Researcher: This site on a DUF1871 domain-containing protein from Paenibacillus mixes aromatic rings with glutamates and lysines. How can an antibody Fv cover the rings without leaving the nearby charges unpaired?

The target sequence is: MDKNLNEIKEIINEWNPIKIEPLLDDEYTVEVQLINDYLQKHEDITFSDLGEKINDIFDNKFKGYFIKTEESFYIAKKILKTK

The starting Fv is: VH: QVQLQESGPGLVKPSETLSLTCTVSGGSDVNGNYIWGWIRQPPGKGLEWIGSIYNIGRTKYNPSLKSRVTISVDTSKNQFSLKMNSMTAADTAVYYCARLGNLPGSSSDSESDPDDHYWGQGTLVTVSS VL: QSALTQPPSVSGAPGQRVAISCTGSSAFTDDDLFVHWYQQLPRTAPKLLIYGDDDRPSGVPDRFSGSQSGTSASLVITGLQPEDEADYFCQSLVLSLTGKVFGTGTKVTVL

The predicted pose of the binder on its target:
């Protein structure tokens, strides 16, 4: 796994926004890949823009179970710190 | 410009239920991609977040208050409301409604600006016999 | 008590620098707060002063700055002005508590 991708995976798994228990290591693989792909296409992204994208990704995958909140801004900021 | 105004009783008896309403005006839709919240401040003390409601009616509450708080939306009146059961003297405070920024994840219509906050002027609620 | 502790008061003369700390309890992660700062003038609603640790909303003077390291955040006011006399609150998301927590508040006095 790409080193950057693995760092994103660890942050998303620790966040576990759906509260899955037990959480499998690969549960959010698609979401992590989508986040990484978005980062590769967007230089100088703000945590605000990335946070919006994260919420959109999770809302699309987990409709009815995921609540869009400002937590994604915090998660985006953590992800951007690893770059 | 966006304005928020709290309305409701200023005096509540112990054990009764507080009901407050926040009316949103100035072009914002309460059902828009925003974070709507209630915050309170006892006289001479600090701020306490009560809870927030999001555009699909989903809520998050302060764990210490969760058992007696309900936040809801009335889209037809462009309002959101706070209901708090079992009031005591410790609940005497100024109650603020607020828009606490944009809801992240609006793909089409929002400038995603987390600093776009608006607060009502606050309303004092006194709990007394 | 509160998960975010601030000094009760700080003071300075006009033109001086003051700093306000905001320190998270063990309920926060070792590395991160995500902190907003609010200014509250007497008898008014709080006003957002700094968001996301260090970003200033439009209209906030650049003499206000924020920073964060670990479980601590700081608001710095340089060139202190009489109109800066107010209460200042930090506020952070607390994922482990699934909510928001305000700091205990700091009164800034301009001498």
């Amino acid at each position: 796994m790409d080193k950057n991708l693995n760092e994103i995976k660890e942050i998303i798994n620790e966040w576990n926004p759906i509260k899955i228990e037990p959480l499998l290591d690969d549960e959010y693989t698609v979401e992590v890949q989508l986040i990484n792909d978005y980062l590769q296409k967007h230089e100088d992204i703000t945590f605000s823009d990335l946070g919006e994208k994260i919420n959109d990704i999770f809302d699309n995958k987990f409709k009815g179970y995921f609540i869009k909140t400002e937590e994604s801004f915090y998660i985006a900021k953590k992800i951007l710190k690893t770059k | 410009q966006v304005q928020l105004q709290e309305s409701g009783p200023g005096l509540v008896k112990p054990s009764e239920t507080l009901s407050l309403t926040c009316t949103v005006s100035g072009g914002s839709d309460v059902n828009g991609n925003y974070i709507w919240g209630w915050i309170r401040q006892p006289p001479g003390k600090g701020l306490e977040w009560i809870g927030s409601i999001y555009n699909i009616g989903r809520t998050k509450y302060n764990p210490s208050l969760k058992s007696r708080v309900t936040i809801s939306v009335d889209t037809s009146k462009n309002q959101f409301s706070l209901k708090m059961n079992s009031m005591t003297a410790a609940d005497t405070a100024v109650y603020y409604c607020a828009r606490l920024g944009n809801l992240p994840g609006s793909s089409s219509d929002s400038e995603s600006d987390p600093d776009d906050h608006y607060w009502g002027q606050g309303t004092l609620v006194t709990v007394s016999s | 008590q509160s998960a975010l502790t601030q000094p009760p008061s700080v003071s300075g003369a006009p033109g001086q620098r003051v700093a306000i700390s905001c320190t998270g309890s063990s309920a926060f992660t070792d590395d991160d707060l995500f902190v907003h700062w609010y200014q509250q003038l007497p008898r008014t609603a709080p006003k957002l002063l700094i968001y996301g640790d260090d970003d200033r909303p439009s209209g906030v003077p650049d003499r206000f700055s924020g920073s964060q390291s670990g479980t601590s955040a700081s608001l710095v006011i340089t060139g202190l002005q009489p109109e800066d006399e107010a209460d200042y609150f930090c506020q952070s998301l607390v994922l482990s508590l699934t909510g928001k927590v305000f700091g205990t508040g700091t009164k800034v006095t301009v001498l």

Modeller: All structures and binding changes here are computed predictions, unconfirmed by measurement. Numbering is sequential along each chain. HC and LC mark the antibody's heavy and light chains, and unmarked residues are the target's. Each round is compared with the working design, the best so far.

Researcher: For LC Y51K + LC K100S, which way does binding move?

Modeller: Downward; predicted binding deteriorates. Framework residue LC Tyr51 lies against Phe47, and LC Lys100 in CDR-L3 forms a salt bridge with Glu70. The variant gives up both an aromatic ring and a charge partner, but has no reliable modelled complex to show which matters more.

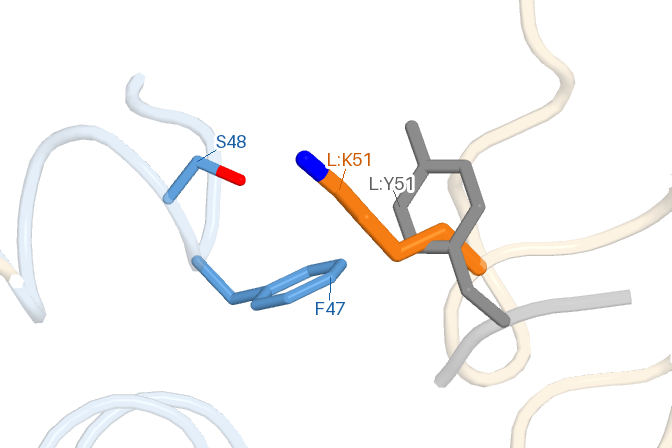
LC Y51K near Phe47 and Ser48, with the old side chain gray, the new one orange and target residues blue. Each close-up shows one of several predicted models, with close polar atoms joined by dashes; the discussion ignores those that don't recur across predictions.

Researcher: Would HC P114G + LC F34I make a stronger or weaker binder?

Modeller: Neither; predicted binding is comparable. Glycine loses the contact that HC Pro114 in CDR-H3 makes with Phe73. In CDR-L1, LC Ile34 meets Phe47, Phe73, Tyr74 and Lys77 as the phenylalanine does, and adds a backbone hydrogen bond to Tyr74. Gains and losses may cancel, and the starting design stays.

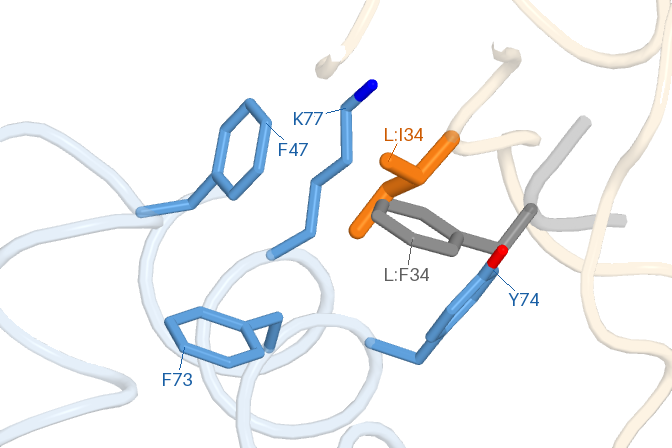
LC F34I among Phe47, Phe73, Tyr74 and Lys77.

Researcher: Give me a call on HC R58N + LC F34I: keep, cut or indifferent?

Modeller: Indifferent; predicted binding is flat, so nothing carries forward. In CDR-H2, asparagine retains HC Arg58's contact with Ile67 but loses its hydrogen bond to the Gly64 backbone. LC Ile34 again bonds to Tyr74 through its backbone, perhaps compensating, and the antibody shifts position.

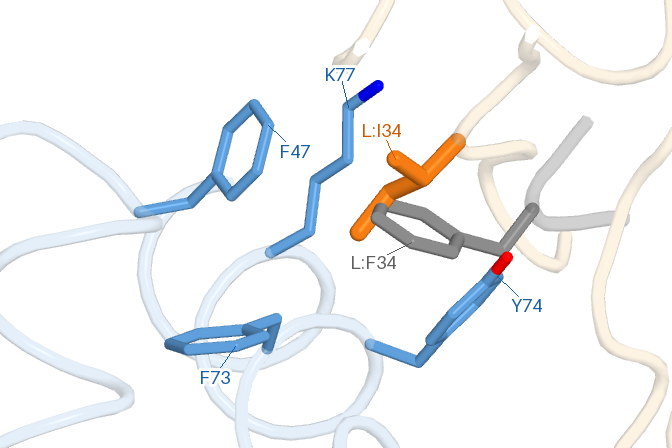
LC F34I beside Phe47, Phe73, Tyr74 and Lys77.

Researcher: What is the direction for LC D32G + LC F34W + LC L95Y?

Modeller: Downward in the prediction, with no dependable binding arrangement. All three original residues touch Tyr74, and LC Asp32 also pairs with Lys81. Removing that charge while adding bulk on both CDR-L1 and CDR-L3 may spoil the fit.

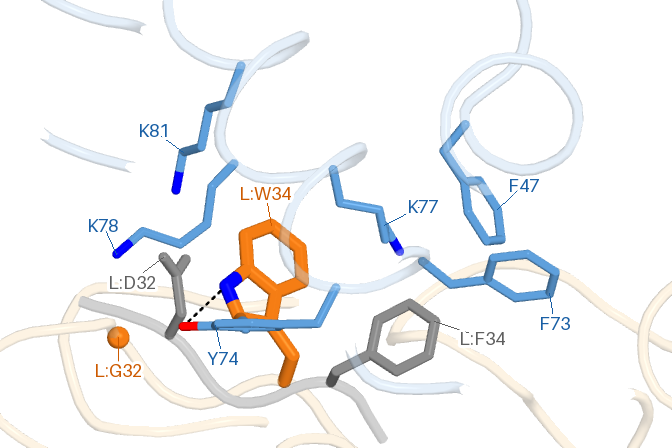
LC F34W + LC D32G near Phe73, Tyr74, Lys77 and Lys81.

Researcher: Is HC N102S + HC P104G stronger or weaker?

Modeller: Much stronger, by prediction, and this becomes the working design. In CDR-H3, HC Ser102 grazes Phe73, where asparagine has no lasting contact. HC Pro104 lies against Glu52, Thr69, Glu70 and Phe73, while glycine only brushes Glu52. A more flexible loop may let the rest settle better: HC Pro114 reaches Ser48 and LC Asp54 pairs with Lys77, though the salt bridge to Lys81 goes.

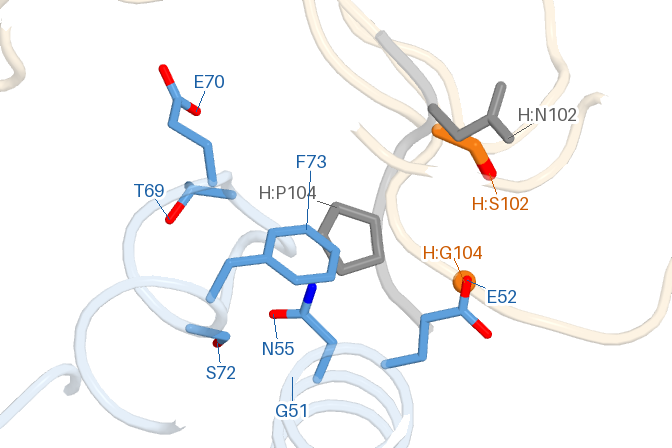
HC P104G + HC N102S near Glu52, Thr69, Glu70 and Phe73.

Researcher: Your call on HC P114I + LC D55E?

Modeller: Keep both; predicted binding improves. HC Ile114 trades proline's Ser48 contact for Phe47 and Glu70, and retains Phe73. A branched hydrocarbon plausibly suits those phenylalanines. Position LC 55 in CDR-L2 touches Phe47 with either acid, so its share is unclear.

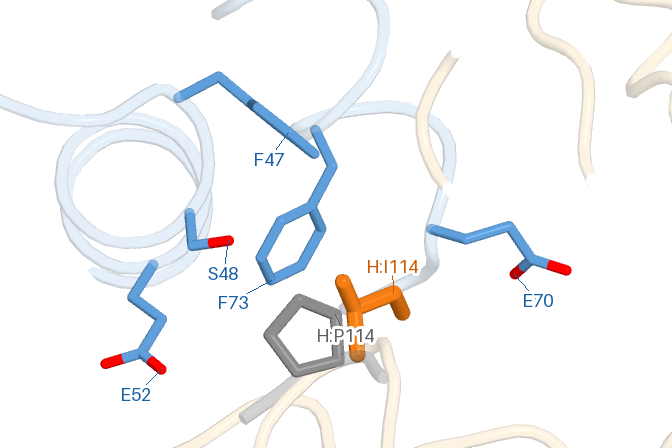
HC P114I near Phe47, Ser48, Glu70 and Phe73.

Researcher: Which way does HC R58K + LC L93G take binding?

Modeller: Sharply downward, as modelled. HC Lys58 still touches Ile67, but glycine in CDR-L3 loses LC Leu93's contacts with Glu70 and Glu71. Glutamates have nonpolar stems for a leucine to cover, and uncovering them may be the cost. HC Ile114 also leaves Glu70.

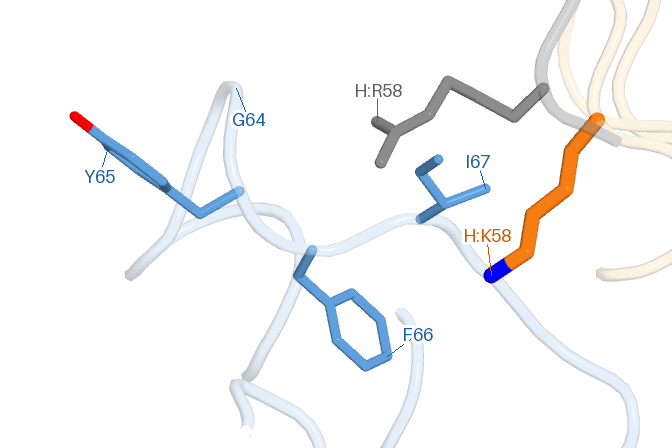
HC R58K near Gly64, Phe66 and Ile67.

Researcher: Would you expect HC Y54N + LC L95M to be stronger or weaker?

Modeller: Weaker is the prediction. HC Tyr54 in CDR-H2 spans Ile67, Thr69 and Glu70 and hydrogen bonds to that glutamate, whereas asparagine only skims Ile67 and Lys68. LC Met95 preserves leucine's contacts with Glu71 and Tyr74, so the missing tyrosine is the likelier cause.

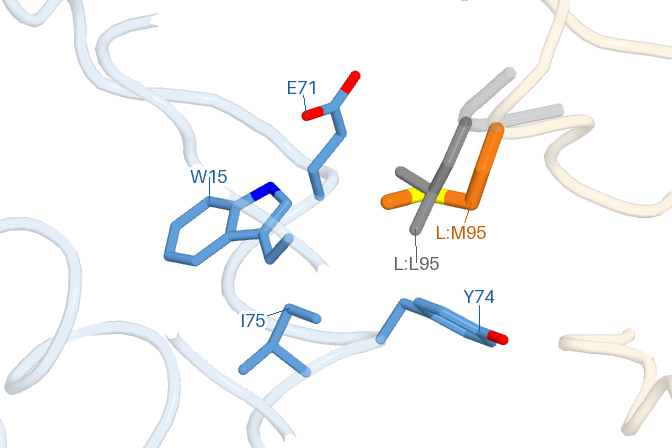
LC L95M near Trp15, Glu71 and Tyr74.

Researcher: Keep, cut or indifferent on HC I35K + LC D31N + LC L93F?

Modeller: Cut; predicted binding worsens greatly. In CDR-H1, HC Lys35 replaces isoleucine's nonpolar contact with Glu70 by a salt bridge. LC Phe93 extends to Tyr74, and LC Asn31 meets that ring more fully. Yet HC Tyr54 loses Thr69 and Glu70, suggesting that the newcomers disturb an existing fit.

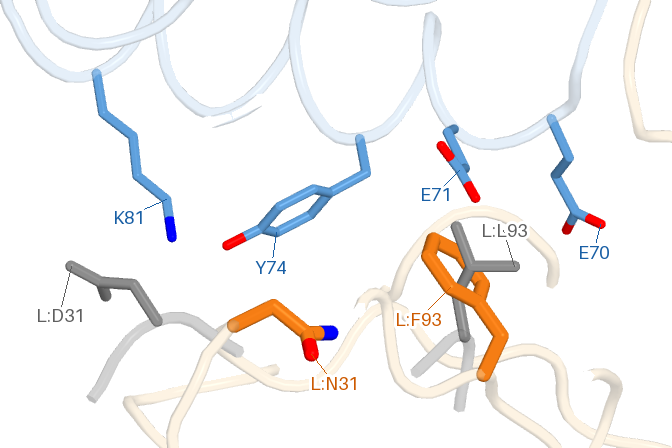
LC L93F + LC D31N near Glu70, Glu71 and Tyr74.

Researcher: And the direction for HC R58F + HC D113Y?

Modeller: Downward, in the model. HC Phe58 adds Thr69 to its Ile67 contact. In CDR-H3, HC Asp113 hydrogen bonds to Ser48 but sits near the like-charged Glu52. Tyrosine removes both the bond and the repulsion and rests on Phe73, perhaps displacing HC Ile114, which loses Phe73 and Glu70.

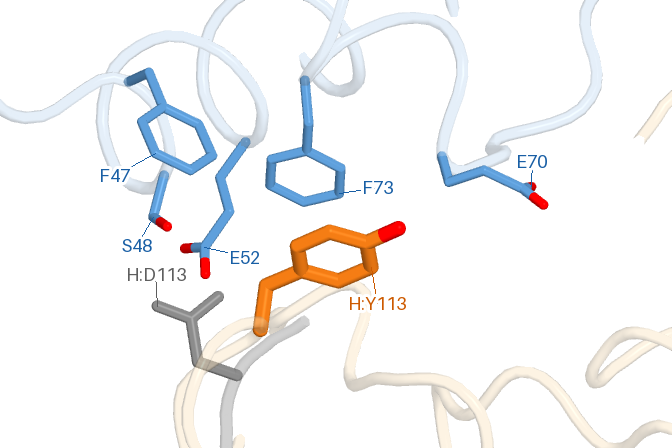
HC D113Y near Ser48, Glu52 and Phe73.

Researcher: Is the binder stronger or weaker with HC L103S + HC D113V?

Modeller: It is predicted to be weaker. HC Leu103 in CDR-H3 covers Lys68, Thr69 and Phe73; serine retains only Lys68 and adds a backbone hydrogen bond to Asn55. HC Val113 touches Glu52 and Phe73 but loses the Ser48 bond. Removing the acid is apparently not enough in this pairing.

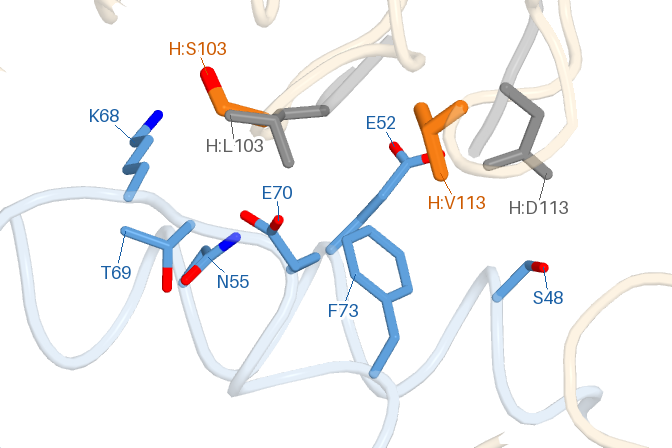
HC L103S + HC D113V near Glu52, Asn55, Lys68 and Phe73.

Researcher: What is your call on HC L103M + LC E55Q?

Modeller: Indifferent; computed binding is flat and the working design stays. Methionine matches leucine's contacts, and LC Gln55 still touches Phe47. CDR-H3 gains backbone hydrogen bonds to Lys68 and Glu52, possibly offset as HC Ile35 and HC Tyr54 lose Glu70.

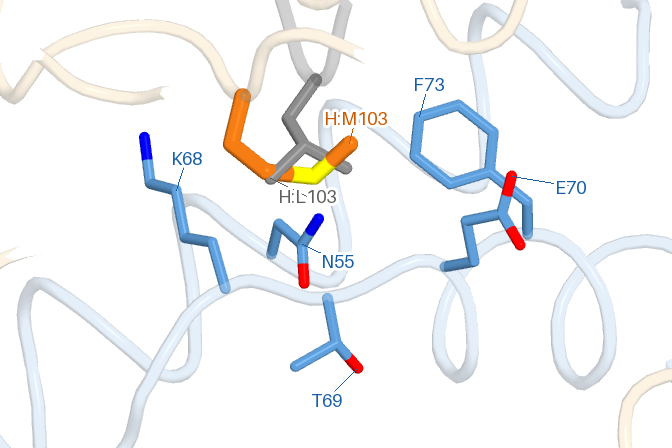
HC L103M near Lys68, Thr69 and Phe73.

Researcher: How does binding move with HC L103R + HC D113H + LC D32E?

Modeller: Upward; predicted binding improves, and all three join the working design. HC Arg103 gives up Thr69 and Phe73 but stays against Lys68, hydrogen bonds to that residue's backbone, and bonds to Asn55 through its own backbone. HC His113 exchanges the Ser48 bond for one to Glu52, replacing repulsion with a partner. LC Glu32, longer than aspartate, reaches Lys81 and makes a backbone bond to Tyr74. Better polar matching is a plausible reason, though no mutation can take sole credit.

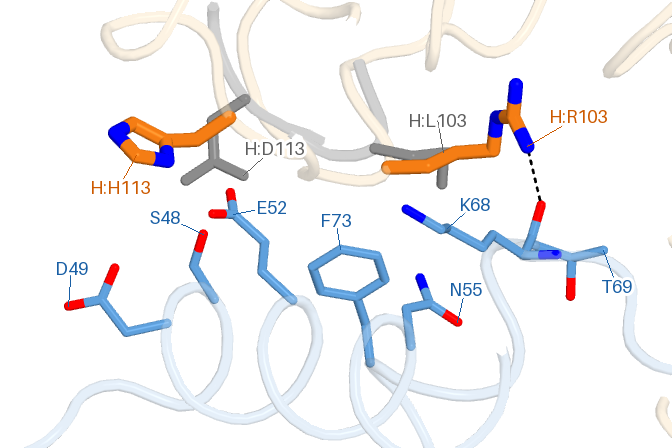
HC L103R + HC D113H near Glu52, Asn55 and Lys68.

Researcher: Stronger or weaker for HC G104P + LC F34I?

Modeller: Much weaker, according to the prediction. HC Gly104 lightly touches Glu52, Asp56 and Lys68, while proline finds no stable contact. LC Ile34 keeps its usual neighbours, but the antibody shifts, and HC Ile35 and HC Tyr54 lose Glu70. Together with the earlier gain when this proline went, that hints at a need for glycine's flexibility.

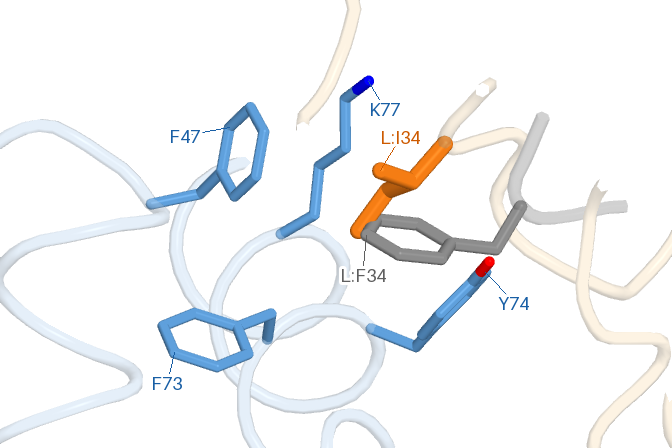
LC F34I next to Phe47, Phe73, Tyr74 and Lys77.

Researcher: Do we keep or cut HC Y54F + HC S112A, or is it indifferent?

Modeller: Cut; modelled binding worsens. HC Phe54 retains Ile67 and Thr69 but, lacking the hydroxyl, loses Glu70 and its hydrogen bond. Position HC 112 in CDR-H3 only grazes Glu52 either way, so the hydroxyl is the likelier explanation.

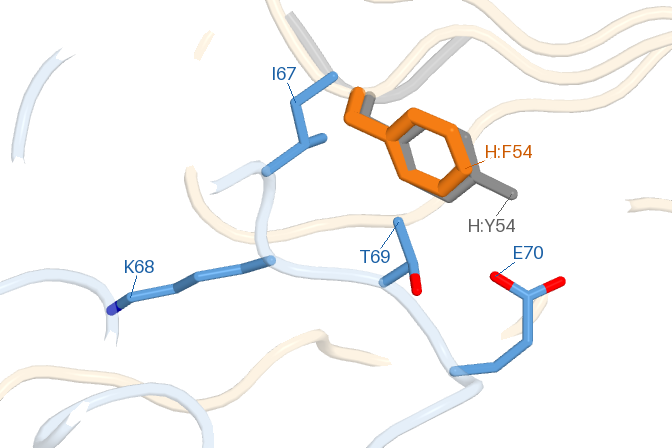
HC Y54F near Ile67, Thr69 and Glu70.

Researcher: What direction do you give LC F34I + LC G52N?

Modeller: Downward, as predicted binding deteriorates. LC Ile34 retains phenylalanine's contacts. In CDR-L2, asparagine exchanges LC Gly52's backbone bond to Lys77 for contact with Phe47 and a hydrogen bond to Ser48. The antibody moves, and HC Ile35 and HC Tyr54 no longer rest against Glu70, which may outweigh the gains.

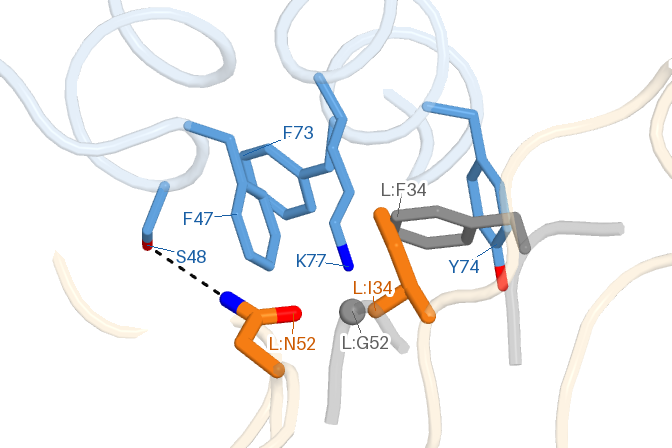
LC F34I + LC G52N near Phe47, Ser48 and Lys77.

Researcher: Would HC I114A + LC F34I + LC E55Q bind more strongly or more weakly?

Modeller: Far more weakly, in the prediction. HC Ala114 falls short of Phe47 and Phe73, and LC Gln55 loses Phe47. LC Ile34 holds its contacts, but the antibody shifts, and HC Arg103 and HC His113 lose their hydrogen bonds. Both LC mutations have appeared in neutral pairs, which points tentatively to the alanine.

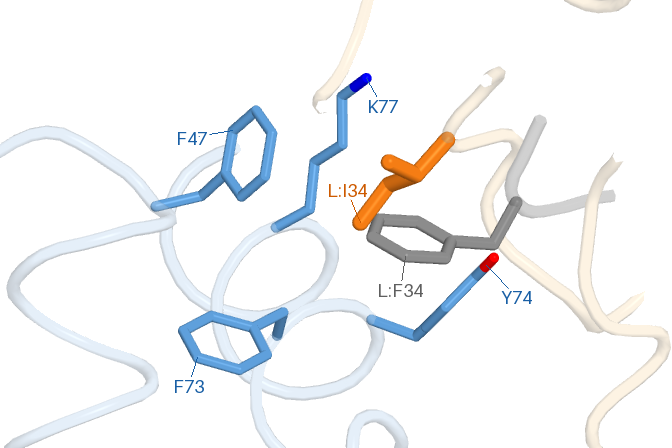
LC F34I facing Phe47, Phe73, Tyr74 and Lys77.

Researcher: And your call on LC G52Y + LC L93R?

Modeller: Cut; predicted binding worsens greatly, and no trustworthy complex emerges. Tyrosine adds bulk where glycine approaches Lys77, and arginine replaces the leucine against Glu70 and Glu71. Crowding could outweigh any charge attraction, but there are no reliable contacts to confirm that.

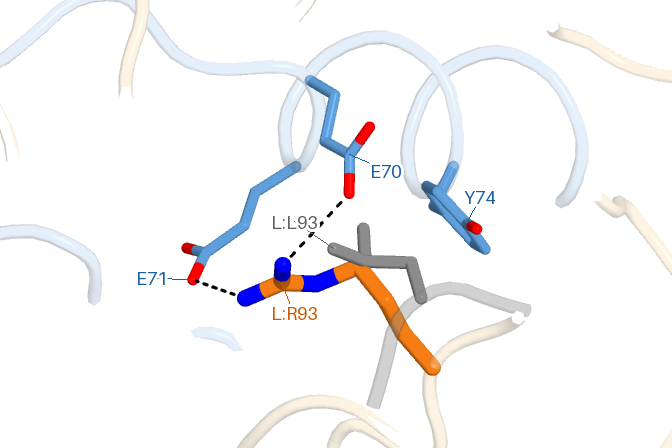
LC L93R near Glu70, Glu71 and Tyr74.

Researcher: Which design is best overall?

Modeller: The one carrying HC N102S + HC L103R + HC P104G + HC D113H + HC P114I + LC D32E + LC D55E. It has a confidently modelled interface and is predicted to bind far better than the start.

Its sequence is: VH: QVQLQESGPGLVKPSETLSLTCTVSGGSDVNGNYIWGWIRQPPGKGLEWIGSIYNIGRTKYNPSLKSRVTISVDTSKNQFSLKMNSMTAADTAVYYCARLGSRGGSSSDSESHIDDHYWGQGTLVTVSS VL: QSALTQPPSVSGAPGQRVAISCTGSSAFTDDELFVHWYQQLPRTAPKLLIYGDDERPSGVPDRFSGSQSGTSASLVITGLQPEDEADYFCQSLVLSLTGKVFGTGTKVTVL

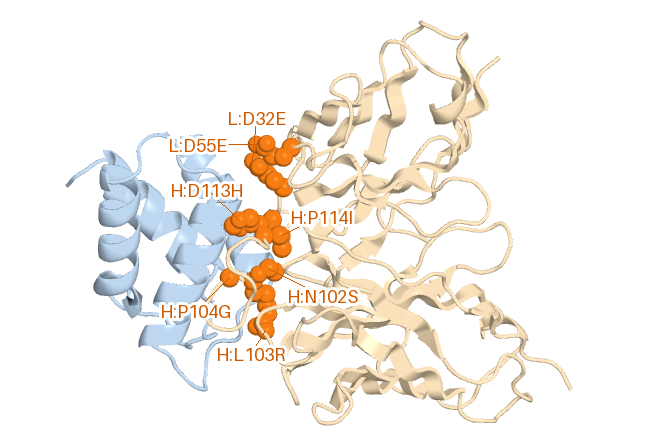
The whole final complex, with the target pale blue, the binder pale orange and side chains that differ from the start as orange spheres.

Researcher: So what does this target want from a binder?

Modeller: The predictions favor hydrophobic cover for Phe47, Phe73 and Tyr74, supplied by HC Ile114, LC Phe34, LC Tyr51 and LC Leu95. Around Glu70 and Glu71, they favor HC Tyr54 with its hydroxyl, aliphatic HC Ile35 and LC Leu93, and salt bridges from HC Lys60 and LC Lys100. Acids at LC 32 and LC 54 meet Lys81 and Lys77. CDR-H3 fares best with glycine at HC 104 and hydrogen bonding side chains at HC 103 and HC 113, facing the Lys68 backbone and Glu52.

They disfavor combinations that restore proline at HC 104, shrink HC Ile114, enlarge LC Gly52, or replace HC Tyr54 or LC Leu93. Every mutation was paired with others, so these preferences are inferences. A new contact is not by itself a predicted gain, especially when it disturbs the fit around Glu70.